# Fitting a nanobody to the Bartonella protein BH12350

How does a binder grip a surface where charged and greasy side chains lie side by side? Covering hydrocarbon is usually rewarding, but covering a charge strips away its water, a cost that a polar partner must repay. A largely helical site on BH12350, a UPF0102 protein from Bartonella, poses this problem.

The target sequence is: MGKTTQKGHRQKSFYRGVRAEKWAAWWLRCKGFHIAEIRFKTKCGEIDLIARRGNLVLIVEVKARSTLAEAMAAVSRVNERRIEAAADIWLARQKDRALLCVRFDLIAILPWRWPQHIPAFFMSNK

The starting nanobody is: EVQLVESGGGLVQPGGSLRLSCAASGFTFSDATMSWVRQAPGKGLEWVATIVRDDNSTDYVDSVKGRFTISRDNAKKSLYLQMNSLRAEDTAVYYCAKYSARRRNPYSRGQGTLVTVSS

Predicted structure:
């Protein structure tokens, strides 16, 4: 097997990311969430998934990595300011925004394991 | 306590202009994403425009793009909406709103200012 080209590497990463987001969305649906957005993009930021169950809104970052520790480390490098700004834009558009409660979650997609859903993983107030 | 006080509404003819202002207090204004929302008579709330924590990035509902400009002055703790080329469908009560994902109540809005576009 020869070395992978730069184009081949980016195509594989893109398809892996798309599968990871679909797998995470499926997992959330099993937990009773409705998926409001997949890859919600704005001028100031992007969110991997937005899901709702009643008045609870999840702003979800999805990380496909070899280990949970790597997935958690990848989220610590996420630009929280940009994710928060994108979440604010989405929430501003909702007619029932005054009733909504927001939580920022990680879903790690790991090889040969069920999705690992870590509630309130980032943007927590200490 | 968060306080948002809107002003600048009034009666204007189609094609006219108005500038809305919102005086904010009770929170760190420079850290907040601010929005304008509106409610036409007998209708639900409609999002109009959002400006993130500084003036770097704005977003608008399609029906007002090119006509409305949201801006802020962090030193004066004020939010603005310049409305040009006003149309009858812009008639509504306009509310200044803020969001904070880190609070139990992530949404606050003022009492609103009425804009009427009529001949």
């Amino acid at each position: 097997m020869g070395k992978t080209t730069q184009k081949g590497h980016r195509q594989k990463s893109f398809y892996r990311g798309v599968r990871a987001e679909k797998w995470a969305a499926w997992w959330l649906r099993c937990k009773g969430f409705h998926i409001a957005e997949i890859r919600f993009k704005t001028k100031c930021g992007e969110i991997d998934l937005i899901a709702r169950r009643g008045n609870l809104v999840l702003i979800v970052e999805v990380k496909a990595r070899s280990t949970l520790a790597e997935a958690m480390a990848a989220v610590s490098r996420v630009n929280e300011r940009r994710i928060e700004a994108a979440a604010d834009i989405w929430l501003a558009r909702q007619k029932d925004r005054a009733l909504l409660c927001v939580r920022f979650d990680l879903i790690a997609i790991l090889p040969w394991r069920w999705p690992q859903h870590i509630p309130a993983f980032f943007m927590s107030n200490k | 306590e968060v306080q948002l006080v809107e002003s600048g509404g009034g009666l204007v003819q189609p094609g006219g202009s108005l500038r809305l202002s919102c005086a904010a207090s009770g929170f760190t204004f420079s850290d907040a994403t601010m929005s304008w929302v509106r409610q036409a008579p007998g209708k639900g709330l409609e999002w109009v425009a959002t400006i993130v924590r500084d003036d770097n990035s704005t977003d608008y509902v399609d029906s007002v793009k090119g006509r409305f400009t949201i801006s802020r002055d962090n030193a004066k703790k004020s939010l603005y909406l310049q409305m040009n080329s006003l149309r009858a469908e812009d008639t509504a009560v306009y509310y200044c709103a803020k969001y904070s994902a880190r609070r139990r109540n992530p949404y606050s809005r003022g009492q609103g200012t009425l804009v009427t576009v009529s001949s």

All structures and binding outcomes described here come from computational prediction, not from measurement. Residues are numbered sequentially along each chain, without an antibody numbering scheme. Each trial edits the best design so far, called the reference, and is judged against it.

At the outset, the binder's Thr33 in CDR1 hydrogen-bonds to target Asp88, and its framework Trp47 rests against target Ala92 and Arg93. In CDR2, Arg53, Asp54 and Asp59 form salt bridges with the target's Glu84, Arg81 and Arg93, respectively. CDR3 supplies packing through Tyr99, Ala101 and Tyr107.

## The far end of CDR3 and the CDR2 loop

What happens when Y107F removes a hydroxyl from CDR3? The variant is a poorer predicted binder. Tyr107 lies against target Arg97 and Ala98, whereas with phenylalanine the nanobody cannot be placed reliably on the target. The old contacts include no hydrogen bond from the hydroxyl, so they do not explain the loss.

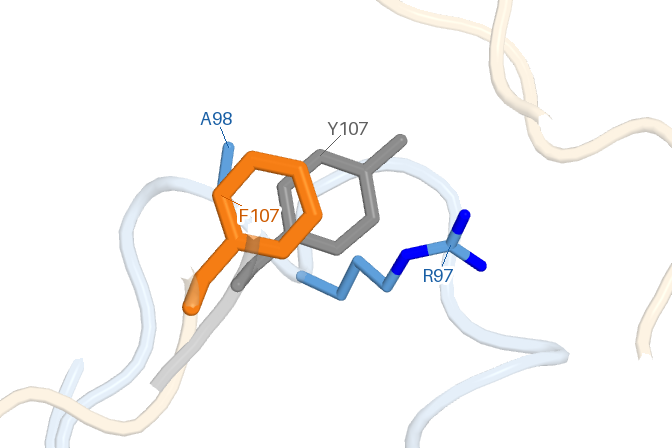
Y107F is shown beside target Arg97 and Ala98, with the old side chain in gray, the new one in orange and target residues in blue. In every panel, a dashed line is a polar contact in that particular model; some don't hold up in repeat predictions, and the text doesn't count them.

How does R53N, which trades a long cation in CDR2 for a short neutral amide, fare? It is disfavored by the calculation. Arg53 has mixed surroundings, pairing with target Glu84 while sitting near the like charge of target Arg81. The asparagine variant has no dependable bound arrangement. It is tempting to blame the missing salt bridge, but one substitution cannot separate the loss of arginine from the arrival of asparagine.

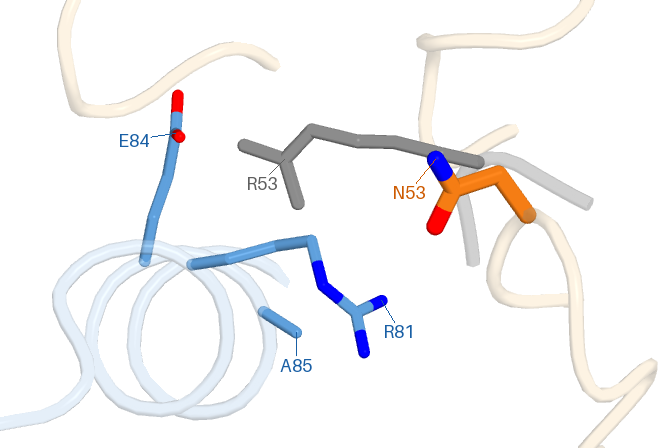
The R53N edit appears with target Arg81, Glu84 and Ala85.

Does it matter if P106I replaces the proline of CDR3? Predicted binding is about the same, and the edit is not kept. Pro106 only grazes target Leu100, and isoleucine finds no lasting partner. Elsewhere, the binder's Ala101 shifts from target Phe104 to Ala87. Position 106 seems to lie at the margin of the interface.

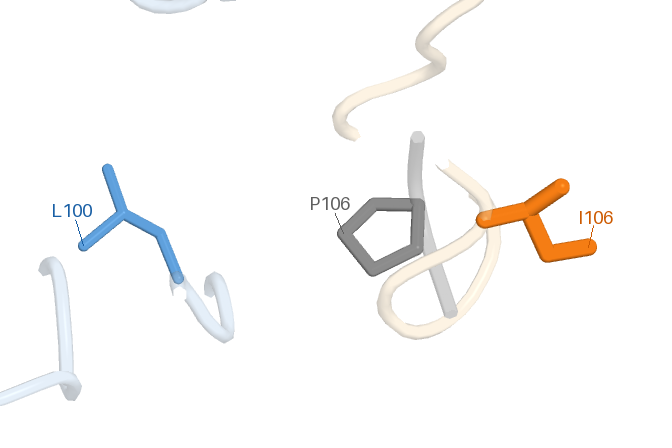
This view shows P106I with target Leu100.

What about V52I, which adds one carbon in CDR2? The edit is computed to be unfavorable. Val52 sits against target Cys44, while the isoleucine variant settles into no trustworthy pose. The space may be too tight for a larger branched side chain, although there is no reliable structure to confirm that.

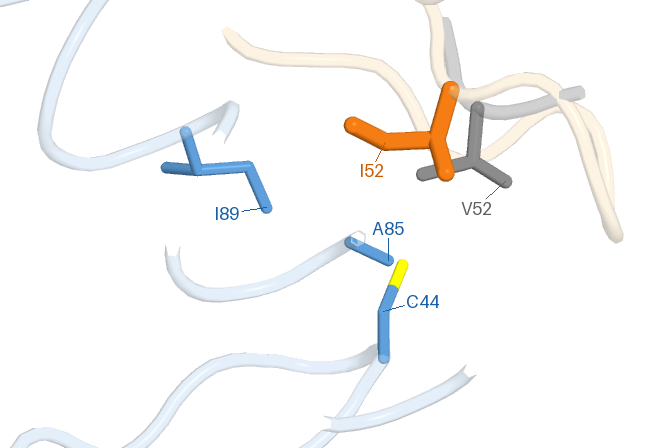
V52I is drawn among target Cys44, Ala85 and Ile89.

## CDR1 and the flank of CDR2

Suppose T33R puts a positive charge in CDR1: what follows? The result is a poorer predicted binder. Thr33 both hydrogen-bonds to target Asp88 and nestles against it, and with arginine the placement of the binder becomes uncertain. Opposite charges attract, but a side chain this long probably overshoots a partner that threonine already reaches.

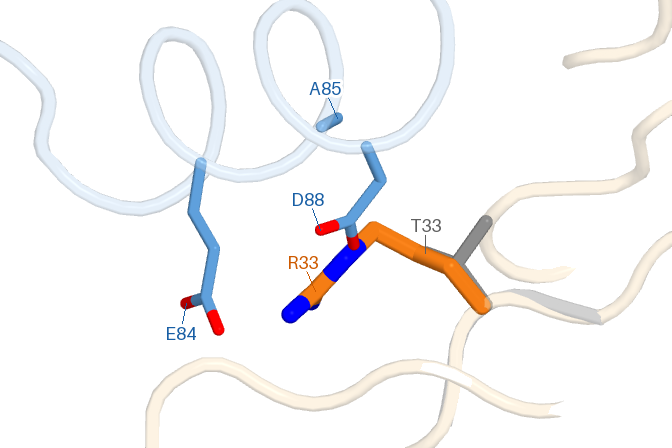
The T33R variant is laid onto the earlier design's pose, with target Glu84, Ala85 and Asp88.

And if S57I turns a small polar residue of CDR2 into a hydrophobic one? The calculation favors it, and S57I enters the reference. Serine hardly reaches the target's loop residues Lys43 and Cys44, but isoleucine packs against both. Cysteine and the hydrocarbon stem of lysine offer nonpolar surface, which plausibly suits the larger side chain. The binder's Arg102 also gains a salt bridge to target Glu84, so the benefit may not be wholly local.

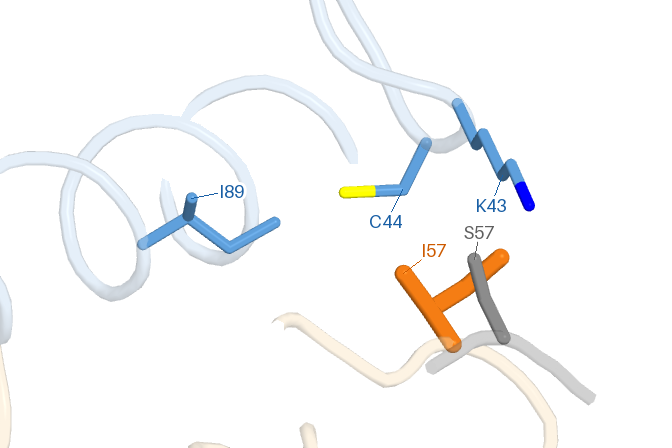
S57I is shown with target Lys43, Cys44 and Ile89.

## Along the target helix

What does S100N do in CDR3? The calculation is essentially indifferent, so Ser100 stays. Both serine and asparagine merely brush target Glu84 and Asp88. The binder's neighboring Tyr99 picks up contact with Asp88, to no evident advantage.

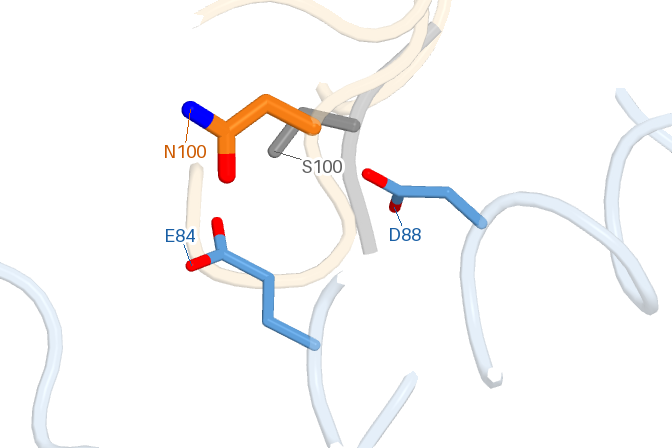
The S100N edit is pictured with target Glu84 and Asp88.

Next door, how does Y99R, an exchange of ring for charge, compare? It comes out about level in predicted binding and is not carried forward. Like tyrosine, arginine leans on target Leu91, and it adds hydrogen bonds to the target backbone at Arg97 and Leu100. Those bonds may only just repay the cost of dehydrating and immobilizing a flexible, charged side chain.

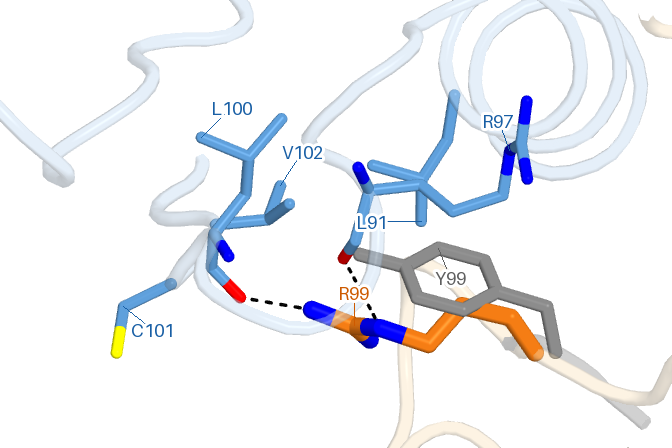
Y99R appears with target Leu91, Arg97, Leu100, Cys101 and Val102.

What if R53A cuts the CDR2 arginine back to a methyl group? Predicted binding hardly changes, and the reference keeps Arg53. Alanine makes no consistent contact, so the salt bridge to target Glu84 and the repulsion from target Arg81 vanish together and may roughly cancel. This suggests that R53N suffers from something other than the lost bridge, perhaps from asparagine itself, though the two trials use different references.

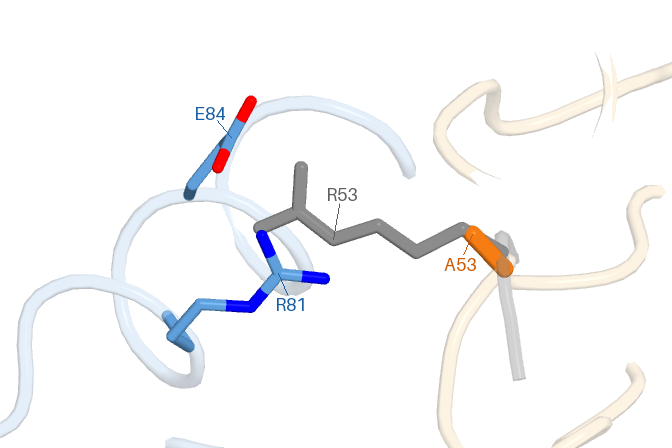
R53A is drawn beside target Arg81 and Glu84.

How does the design respond to Y107L, an aliphatic side chain in place of an aromatic one? It becomes a far poorer predicted binder. The tyrosine's packing against target Arg97 and Ala98 gives way to a complex with no reliable geometry. A flat ring can lie broadly along an arginine, and branched leucine is probably a weak substitute for that shape.

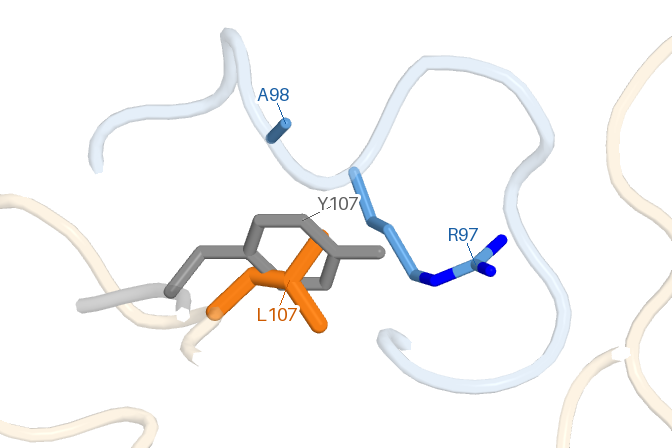
This view shows Y107L with target Arg97 and Ala98.

Now consider T33V: what comes of swapping a hydroxyl for a methyl at nearly constant size? The edit is strongly disfavored by the calculation. Valine cannot make threonine's hydrogen bond to target Asp88, and no convincing pose emerges. A likely reason is that the carboxylate would face a nonpolar group where it needs a donor.

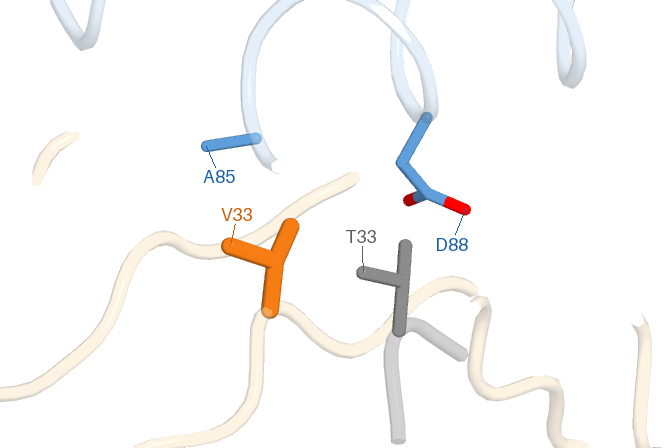
T33V is pictured with target Ala85 and Asp88.

What is the effect of A101K, which puts a long cation in the middle of CDR3? It is computed to be unfavorable. In the reference, Ala101 touches target Phe104, and its backbone hydrogen-bonds to target Asp88. Lysine gives up both to lie against target Glu84 and form a salt bridge, while the binder's Arg102 loses its packing there.

The binder also gains contact between its Asp59 and target Ile89, and a hydrogen bond from its Tyr107 to target Arg97. Apparently these additions are worth less than the close fit that alanine allows.

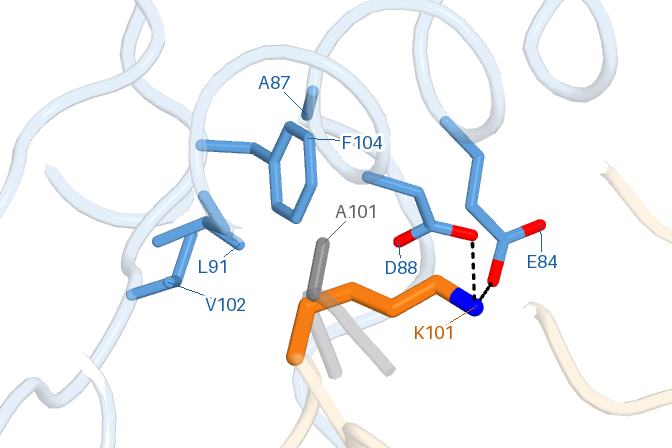
A101K is shown among target Glu84, Ala87, Asp88, Leu91, Val102 and Phe104.

Where does T33A, a smaller residue in CDR1, leave the design? It makes a poorer predicted binder. Alanine still touches target Asp88 but lacks the hydrogen bond, and a new contact between the binder's Asp59 and target Ile89 does not compensate. Arginine, valine and alanine all lose to threonine, which points to a well-placed hydroxyl. Alanine may cost less than valine because it leaves room for water near the carboxylate.

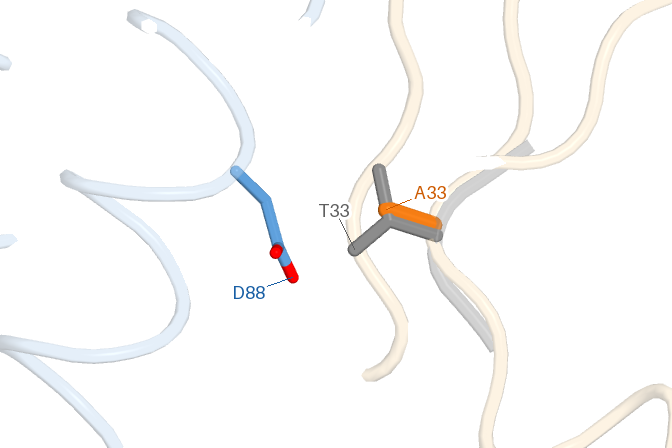
The T33A edit appears beside target Asp88.

## The two sides of the CDR3 loop

What does Y99I bring, with a compact branched side chain replacing the ring? The variant is a far better predicted binder and becomes the reference, now carrying S57I/Y99I. Where tyrosine rests on target Leu91, isoleucine fits against Asp88, Leu91 and Ala92, spanning a turn of the helix. The binder's Ala101 also gains contact with target Val102. The likely explanation is a closer match of shape that helps seat the loop.

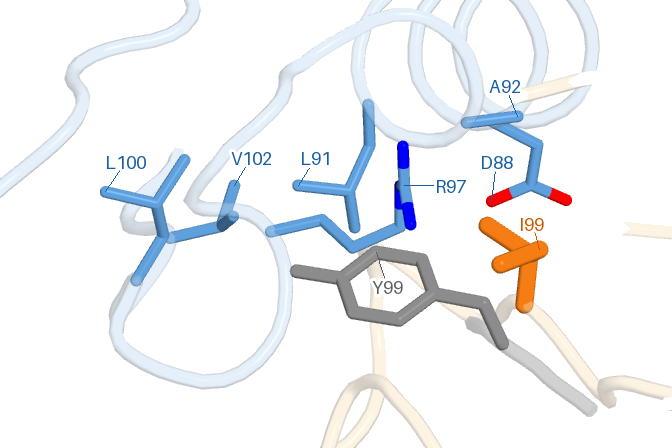
Y99I is drawn with target Asp88, Leu91, Ala92, Arg97, Leu100 and Val102.

How does I99M, still hydrophobic but unbranched, measure up? The calculation disfavors it, and Ile99 remains. Methionine keeps contact with target Ala92 and reaches Arg97, but lets go of Asp88 and Leu91. Elsewhere, the binder's Arg53 comes to rest against target Arg81. Hydrophobicity alone seems insufficient here, since the longer, more flexible chain puts its bulk in a different place.

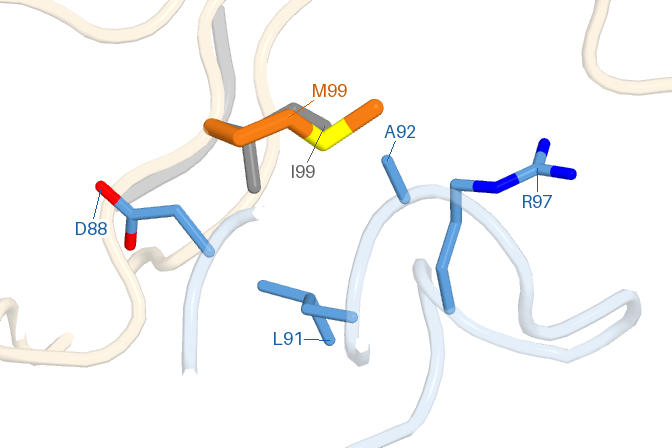
I99M is shown with target Asp88, Leu91, Ala92 and Arg97.

What does Y107F do when made on the present reference? This time it is computed to be favorable, and it is kept. Phenylalanine lies against target Arg97 and Ala98 just as tyrosine does, so the contacts do not account for the gain. Perhaps the interface with S57I/Y99I holds the ring in a setting where the hydroxyl is a burden, but neither edit can be singled out as the cause. The same substitution can have opposite outcomes in different backgrounds.

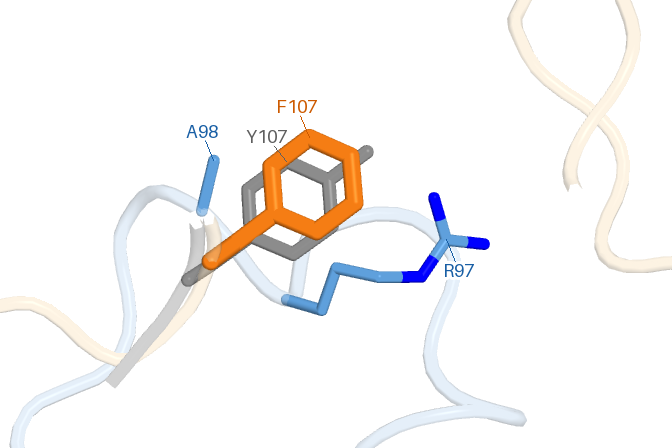
The Y107F edit is pictured with target Arg97 and Ala98.

## The interface as a whole

The best design overall carries S57I/Y99I/Y107F. It is a far better predicted binder than the starting nanobody, and its interface is modelled with confidence.

Its sequence is: EVQLVESGGGLVQPGGSLRLSCAASGFTFSDATMSWVRQAPGKGLEWVATIVRDDNITDYVDSVKGRFTISRDNAKKSLYLQMNSLRAEDTAVYYCAKISARRRNPFSRGQGTLVTVSS

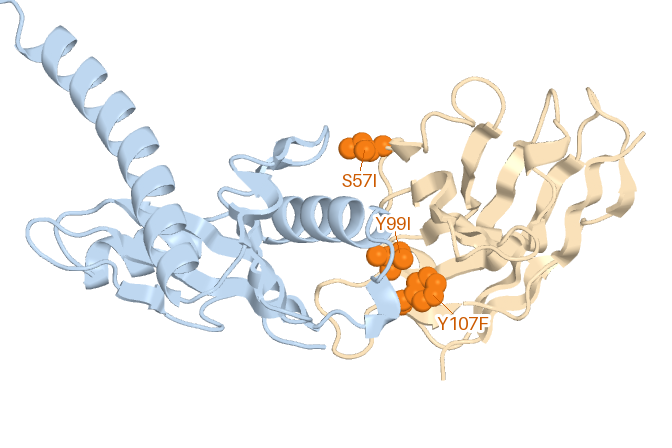
The whole final complex is shown with the target in pale blue, the binder in pale orange and the side chains that differ from the start as orange spheres.

So what does this target want from a binder? The predictions favor close nonpolar packing around a well-satisfied target Asp88. That aspartate takes hydrogen bonds from the binder's Thr33 and from the backbone of Ala101, which argues for threonine at 33 and a small residue at 101. Isoleucine is favored at binder position 99, against the helix, and at 57, against the target's Lys43 and Cys44. Position 107 prefers an aromatic ring, with phenylalanine ahead once both isoleucines are present.

Valine is preferred to isoleucine at binder position 52, which in the final model meets target Ala85 and Ile89. The binder's Trp47 and Asp59 engage target Arg93, and its Arg102 pairs with target Glu80 and Glu84, though no trial tests these residues. Binder positions 100 and 106 tolerate the edits tried, and 53 accepts alanine although asparagine is disfavored.

The predictions advise against removing the hydroxyl at 33, giving up the ring at 107, or placing long cations at 33 or 101 simply because the target has acids nearby. On this highly charged site, the computed gains come from uncharged side chains that appear to fit the surface.